User: The target is the bacterial UPF0235 protein CMO55_04330.

Target sequence: MKRIEVKVKPNARESSLTQGEDGNWVARLKSPPVDGKANRELIALVAKKFGVAKRQIVIRIGAGSRLKQIQILD

Starting nanobody: QVQLVESGGGSVQAGGSLRLSCAASGSTFIIIDAGWFRQAPGKEREGVAALSTLDGKTYYADSVKGRFTVSLDNAKNTVYLQMNSLKPEDTALYYCAAGVNWSDSPDIEERMNYWGQGTQVTVSA

Co-folded model of the target and the binder:
């Protein structure tokens, strides 16, 4: 099981998942944060970045609404 | 530790309404699929209503279509079942269930990872 922490920036102009200089992940999502579209977009970005199936991804609530902990199951 | 806790059950006369709630206590997971199941004495558990947050699609058993509405408030991690025009045949123990993984399964029960203890709904003639 791999775990990453992702800072989510909703309502962005572009859809992207990038790793900053500090090693932390930032997800820019076009979707608003209040419906399942944002979660769908985040799952798709993580699955593509790490080359895994979408079913392997579980989103957990982190220390605040903008921080998500992502579990990538084996 | 994740626990689903149902509330809103009780006794009502036929034609009445009840609203069931299910809260994910202690949960840190974001719910992907949510559903309600029921089991009457001597019968197998059956799916009543479910929804997927990924595509917004809903499922309803034929026996409850037009009378029941399932919803999810992800901000509160709370699942609801609005039950209108209740019939004695709706009498059952109602279970909340939640799934936290993306699933393409057409079987709504297979999408669920967590289950509540159940809340009793009794409808008198």
């Amino acid at each position: 099981m791999k775990r990453i922490e992702v800072k989510v920036k909703p309502n962005a102009r572009e859809s992207s998942l990038t790793q900053g200089e500090d090693g932390n992940w930032v997800a820019r999502l076009k979707s608003p944060p209040v419906d399942g579209k944002a979660n769908r977009e985040l799952i798709a970005l993580v699955a593509k970045k790490f080359g895994v199936a979408k079913r392997q991804i579980v989103i957990r609530i982190g220390a605040g609404s903008r921080l998500k902990q992502i579990q990538i199951l084996d | 530790q994740v626990q689903l806790v149902e509330s809103g059950g009780g006794s009502v006369q036929a034609g009445g309404s009840l609203r069931l709630s299910c809260a994910a206590s202690g949960s840190t997971f974001i719910i992907i699929d949510a559903g309600w199941f029921r089991q009457a004495p001597g019968k197998e558990r059956e799916g009543v209503a479910a929804l997927s947050t990924l595509d917004g699609k809903t499922y309803y058993a034929d026996s409850v279509k037009g009378r029941f509405t399932v919803s999810l408030d992800n901000a509160k991690n709370t699942v609801y079942l609005q039950m209108n025009s209740l019939k004695p045949e709706d009498t059952a123990l109602y279970y909340c269930a939640a799934g936290v993984n993306w699933s393409d399964s057409p079987d709504i029960e297979e999408r669920m990872n967590y289950w509540g203890q159940g809340t009793q709904v009794t409808v008198s003639a």

Advisor: The structures and binding outcomes discussed here come from a structure prediction model, not from measurement.

User: With each chain numbered sequentially, what does F29V in the binder's CDR1 do?

Advisor: F29 has no contacts to compare, because the starting design cannot be placed reliably on the target. With the edit, predicted binding is much stronger. V29 rests against target R60, so a compact, branched side chain probably fits where a phenyl ring does not. This mutant becomes the running best.

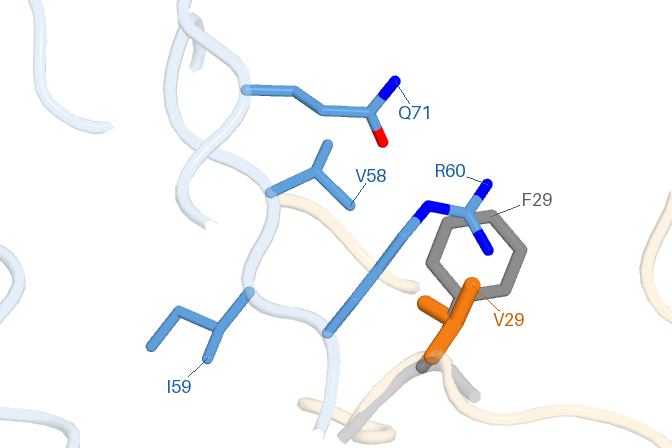
Binder edit F29V, with the old side chain in gray, the new one in orange, and target V58, I59, R60 and Q71 in blue. In every panel, a dashed line is a polar contact in that particular model; the discussion ignores those that don't recur across predictions.

User: What about adding T28G and L54W?

Advisor: Binder T28 shares a backbone hydrogen bond with target I61, while L54, in CDR2, lies against target R40 and hydrogen-bonds to it through its own backbone. The modelled interface deteriorates sharply, leaving no dependable pose. Glycine may loosen CDR1, or tryptophan may be too bulky, but the pair does not separate these effects.

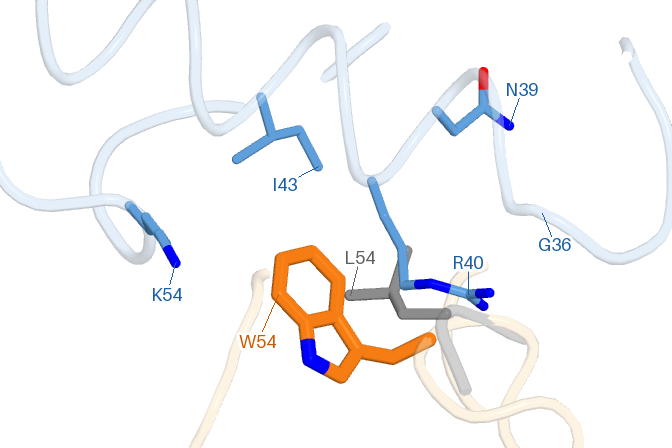
L54W beside target G36, N39, R40 and I43.

User: And T53I with W102Y?

Advisor: T53, in CDR2, only grazes target G36, whereas W102, in CDR3, sits against target R40, I43 and K54. This mutant is expected to be a much weaker binder, and its placement is uncertain. The smaller ring may cover less of that helical surface, though isoleucine could also disturb CDR2.

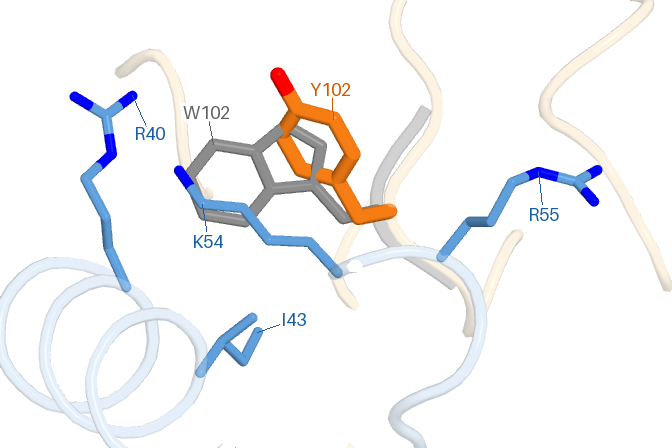
W102Y among target R40, I43, K54 and R55.

User: How does I30P fare?

Advisor: I30, in CDR1, pairs its backbone with that of target I59 and touches target I59 and I61. The modelled interaction gets far weaker, with no convincing arrangement of the chains. Proline lacks an amide hydrogen and restricts the backbone, which probably spoils pairing with the target's strand.

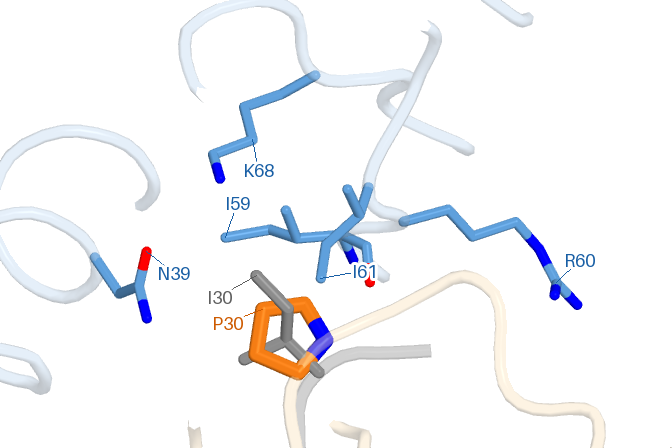
I30P laid onto the earlier design's pose, near target I59, R60 and I61.

User: What happens with N101A and P106D in CDR3?

Advisor: Binder N101 leans on target R55 and hydrogen-bonds to its backbone, while P106 has no consistent partner. Predicted binding is about the same, and neither edit is kept. A101 brushes target R55, I57 and V58, and D106 makes no lasting contact. The asparagine's hydrogen bond therefore looks dispensable.

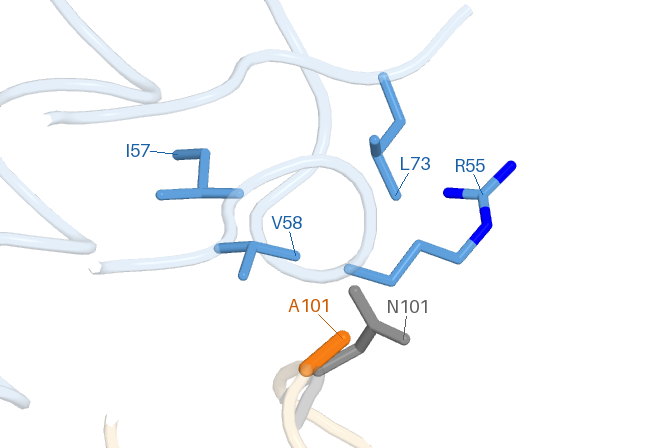
N101A beside target R55, I57, V58 and L73.

User: What about D55E with N101R?

Advisor: Binder D55, in CDR2, just reaches target R40, and N101 has its hydrogen bond and contact with target R55. The modelled interface improves, and both edits join F29V in the running best. R101 lies against target R55 and V58, binder E55 has no regular contact, and binder T28 gains a hydrogen bond to target R60. Arginine's longer reach is a plausible cause, although D55E may contribute.

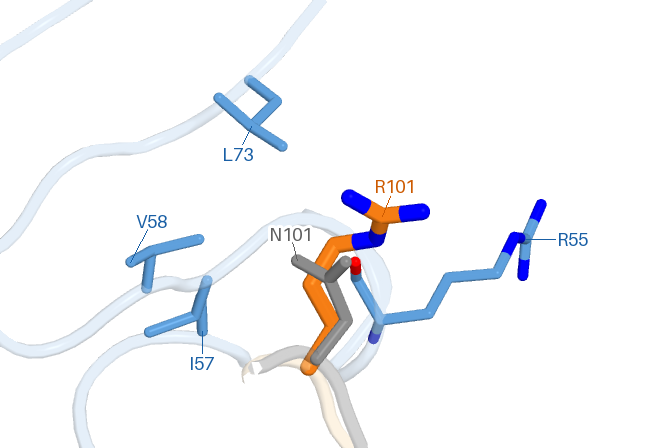
N101R beside target R55, I57, V58 and L73.

User: From there, what do T28I and R101Y do?

Advisor: T28 hydrogen-bonds to target R60 and the I61 backbone, and R101 spans target R55 and V58. Predicted binding is much weaker, and no reliable pose emerges. Isoleucine removes a hydroxyl, and tyrosine puts a rigid ring in place of a flexible, charged chain. Either could be responsible.

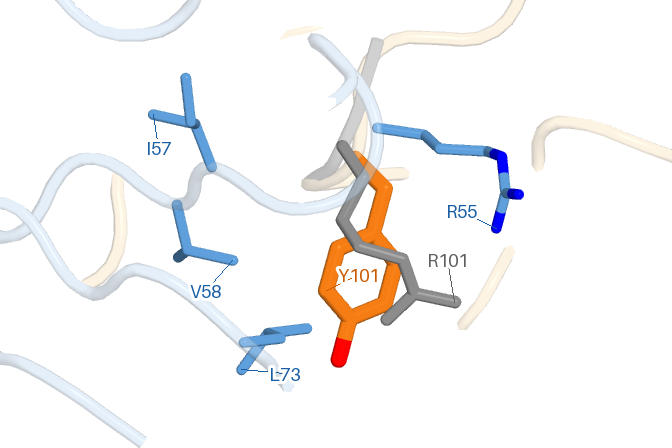
R101Y near target R55, I57, V58 and L73.

User: And T28I with R101W?

Advisor: The same contacts are at stake: T28 with target R60 and I61, and R101 with target R55 and V58. The modelled interaction again gets far weaker, without a trustworthy pose. Because both mutants contain T28I, neither shows that an aromatic residue at binder position 101 is harmful by itself.

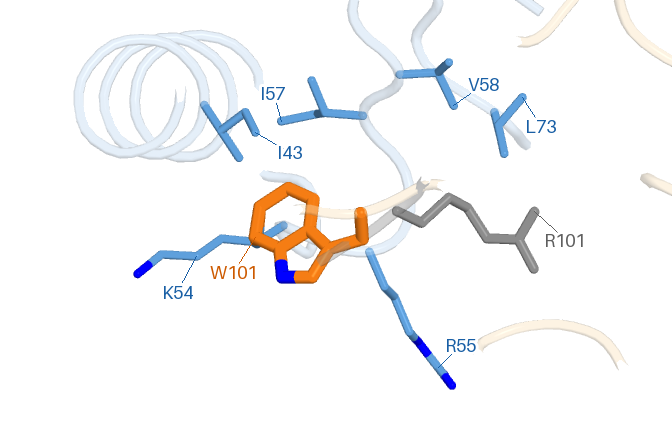
R101W near target K54, R55, I57 and V58.

User: How about two methionines, L54M and R101M?

Advisor: In the running best, binder L54 touches target N39 and R40, and R101 touches target R55 and V58. The modelled interface deteriorates greatly. M54 still meets target R40, with a hydrogen bond from its backbone, but leaves N39, while M101 contacts target V58 and L73 and leaves R55. Those losses may matter, though the contacts do not fully explain so large a drop.

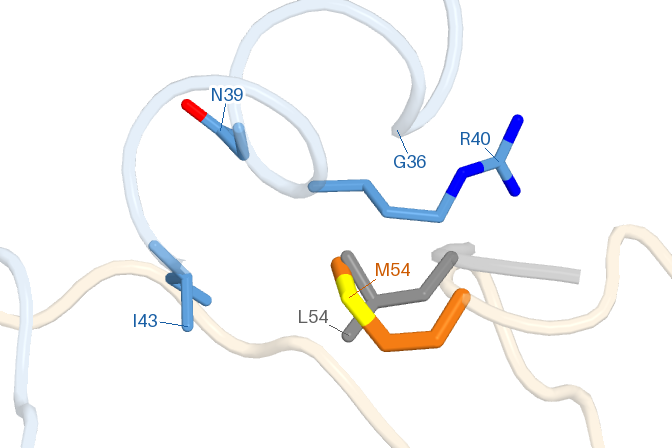
L54M beside target G36, N39, R40 and I43.

User: What does W102Q do alone?

Advisor: It replaces the ring that covers target R40, I43 and K54. The mutant is expected to be a far weaker binder and cannot be positioned with confidence. Target I43 and the hydrocarbon stems of R40 and K54 probably offer a surface that suits a broad ring better than a polar amide.

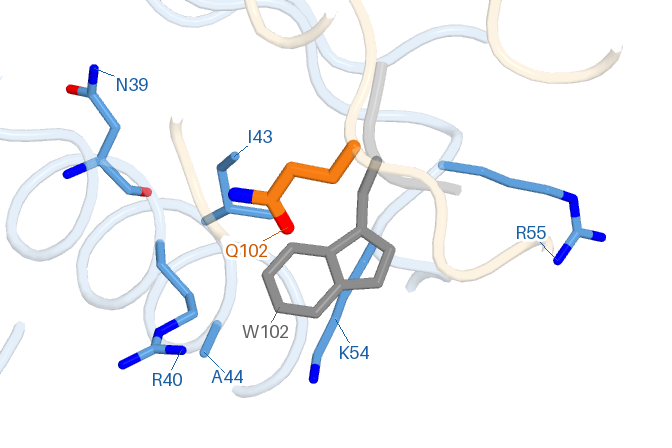
W102Q laid onto the earlier design's pose, near target R40, I43 and K54.

User: What about S27T and T28A in CDR1?

Advisor: S27 lightly touches target R60, and T28 hydrogen-bonds to both R60 and the target I61 backbone. Predicted binding is weaker. T27 remains a glancing contact, while A28 keeps the backbone bond but loses the one to R60. The missing hydroxyl may account for this, although S27T cannot be ruled out.

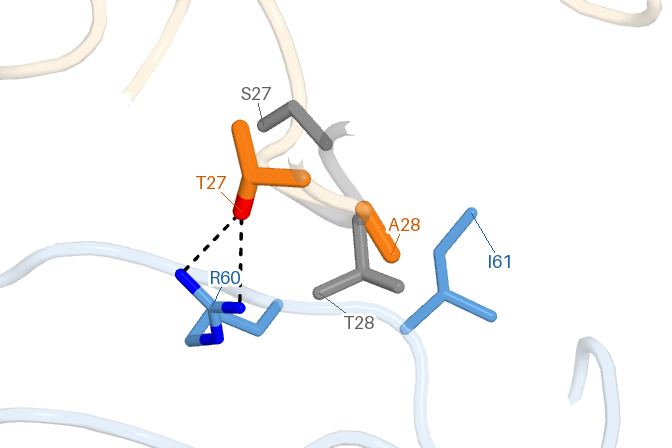
S27T and T28A beside target R60 and I61.

User: And R101A with W102Y?

Advisor: R101 rests on target R55 and V58, and W102 on target R40, I43 and K54. The modelled interaction gets weaker. A101 only skims target R55, I57 and V58, and Y102 retains just K54, so reduced packing at either position could be the cause. Tyrosine permits a pose here, which suggests that T53I played a part in the earlier loss, though the surrounding sequence differs.

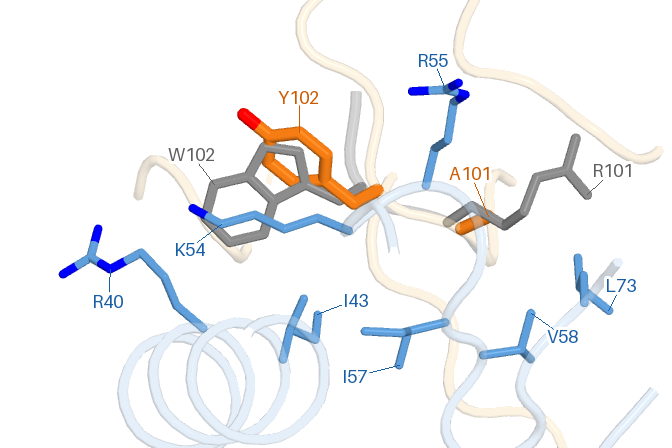
R101A and W102Y with target R40, I43, K54, R55 and V58.

User: What do I30V and W102F do together?

Advisor: I30 has its backbone bond to target I59 and contacts target I59, I61 and K68, while W102 covers target R40, I43 and K54. The modelled interface is about as good as before, and the running best stays. V30 keeps the backbone bond and touches target I59 and R60, F102 retains only K54, and binder V29 loses a contact with target V58. The thinner contacts do not explain the level result; the edits may both be tolerated or may offset each other.

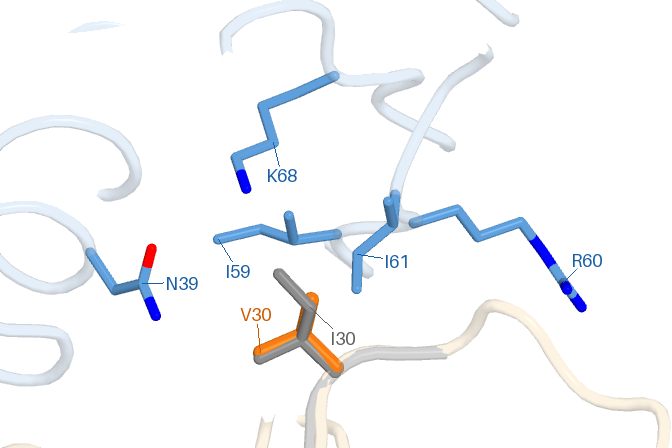
I30V near target I59, R60, I61 and K68.

User: How do V100T and W102E fare?

Advisor: V100, in CDR3, sits against target V58, and W102 against target R40, I43 and K54. Predicted binding is far weaker, with no settled pose. Both edits make nonpolar contact residues more polar, which is the likely cost. Any attraction between glutamate and the target's nearby positive charges appears insufficient to compensate.

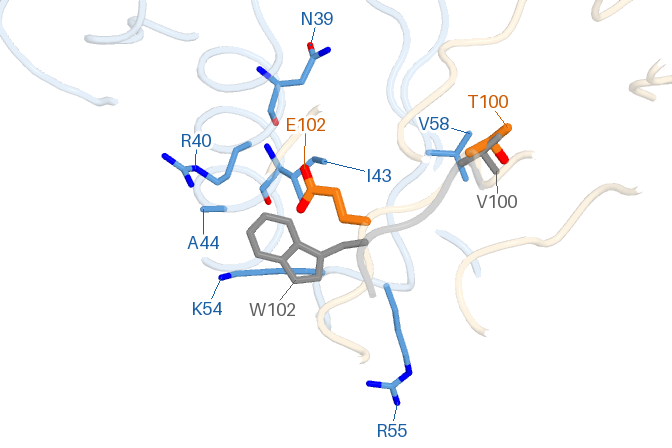
V100T and W102E laid onto the earlier design's pose, near target R40, I43, K54 and V58.

User: What about L54K in the binder?

Advisor: The leucine nestles against target N39 and R40. With lysine, the modelled interface deteriorates severely and the binder's placement becomes unreliable. A positive charge beside target R40 may be repelled, and an unbranched chain may fit less snugly, as the methionine mutant also hints.

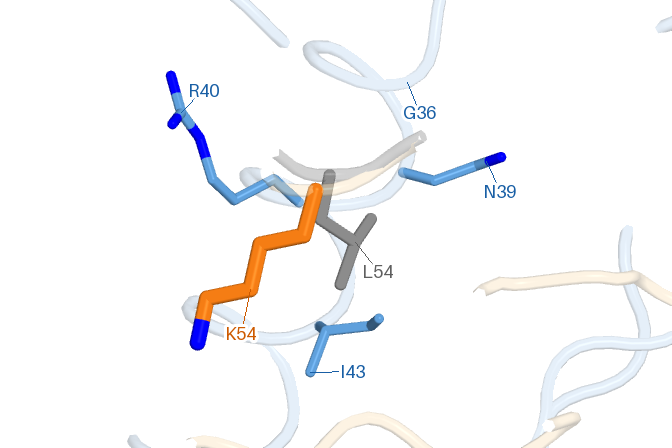
L54K laid onto the earlier design's pose, near target G36, N39, R40 and I43.

User: And I30F with W102Q?

Advisor: I30 pairs with the target I59 backbone and touches target I59, I61 and K68, while W102 lies across target R40, I43 and K54. This mutant is expected to be a much weaker binder, and it has no dependable pose. W102Q alone already has that effect, so little can be inferred about phenylalanine at binder position 30.

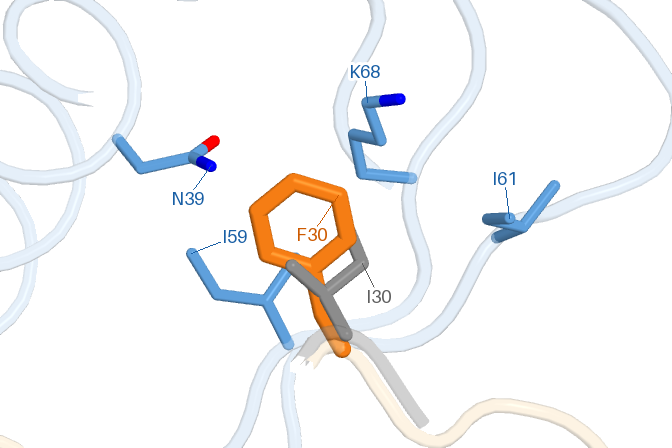
I30F laid onto the earlier design's pose, near target N39, I59, I61 and K68.

User: What happens with I30V and I32L?

Advisor: I30 contacts target I59, I61 and K68 and bonds to the I59 backbone, whereas I32, also in CDR1, has no steady partner. The modelled interaction gets stronger, and both edits enter the running best. V30 keeps the backbone bond and the contacts with I59 and I61, and L32 grazes target I43. Binder N74, in the framework, gains a hydrogen bond to target D35, while T28 loses its bond to target R60 and V29 its contact with target V58. These scattered changes suggest a small shift in how the binder sits, which cannot be credited to either edit alone.

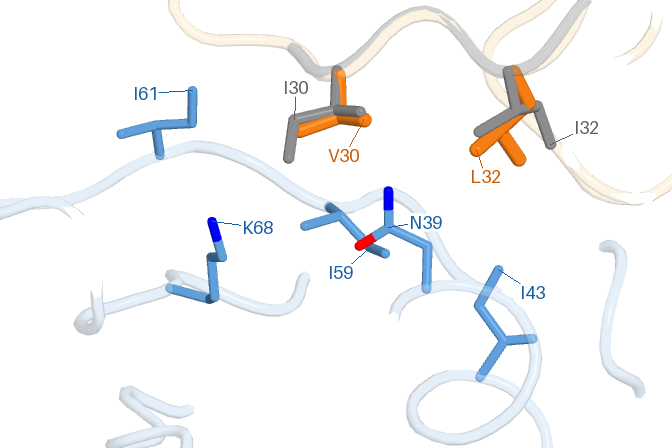
I30V and I32L with target N39, I43, I59, I61 and K68.

User: What does R101K do?

Advisor: R101 lies along target R55 and V58. With lysine, predicted binding is weaker, so the arginine stays. K101 makes only light contact with target R55, I57, V58 and L73, and binder N74 loses its hydrogen bond to target D35. Since the charge is unchanged, arginine's reach and flat guanidinium group probably make the difference.

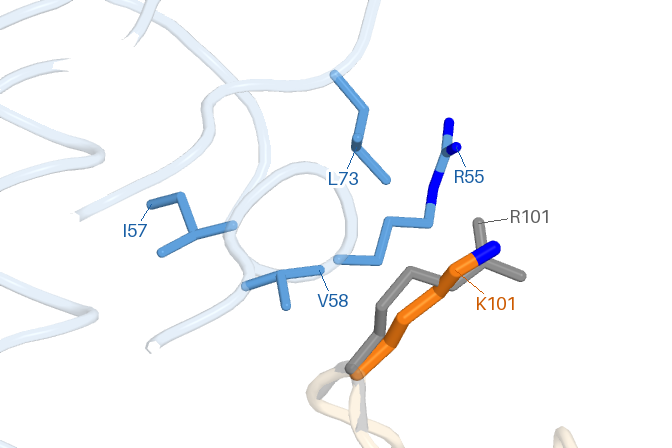
R101K beside target R55, I57, V58 and L73.

User: Which design is best overall?

Advisor: It carries F29V, I30V, I32L, D55E and N101R. It is expected to be a much stronger binder than the start, and its interface is predicted with confidence.

Its sequence is: QVQLVESGGGSVQAGGSLRLSCAASGSTVVILDAGWFRQAPGKEREGVAALSTLEGKTYYADSVKGRFTVSLDNAKNTVYLQMNSLKPEDTALYYCAAGVRWSDSPDIEERMNYWGQGTQVTVSA

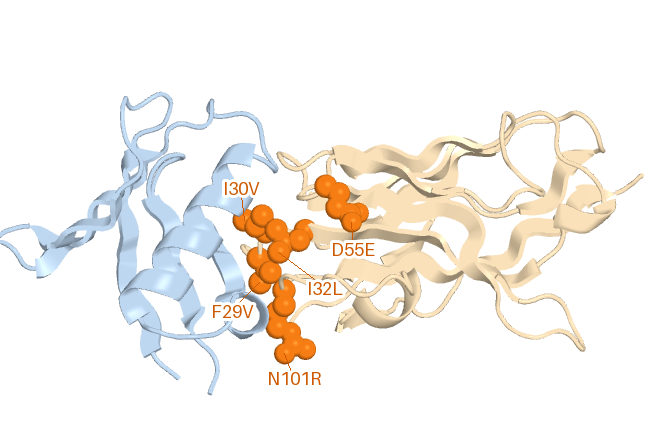
The whole final complex, with the target in pale blue, the binder in pale orange, and the side chains that differ from the start as orange spheres.

User: What does this target want from a binder?

Advisor: The predictions favor a CDR1 that pairs with the target's strand, through backbone bonds from binder T28 to target I61 and from binder V30 to target I59. They prefer valine to phenylalanine at binder position 29, against target R60, and accept valine or isoleucine at 30, but not proline. Threonine is the safest choice at 28, although its replacements all come paired with other edits.

On the target's helices, they favor binder L54 against N39 and R40, and an aromatic residue at binder position 102. Tryptophan there covers target R40, I43 and K54, while phenylalanine holds level alongside I30V. Binder V100 and R101 cover target V58, with arginine also reaching R55 and faring better than lysine, and framework N74 adds a hydrogen bond to target D35.

The predictions argue against making the nonpolar contacts polar or charged, most clearly with lysine at binder position 54 and glutamine at 102. Although this site is rich in arginine and lysine, it appears to reward backbone pairing and close packing more than an added opposite charge.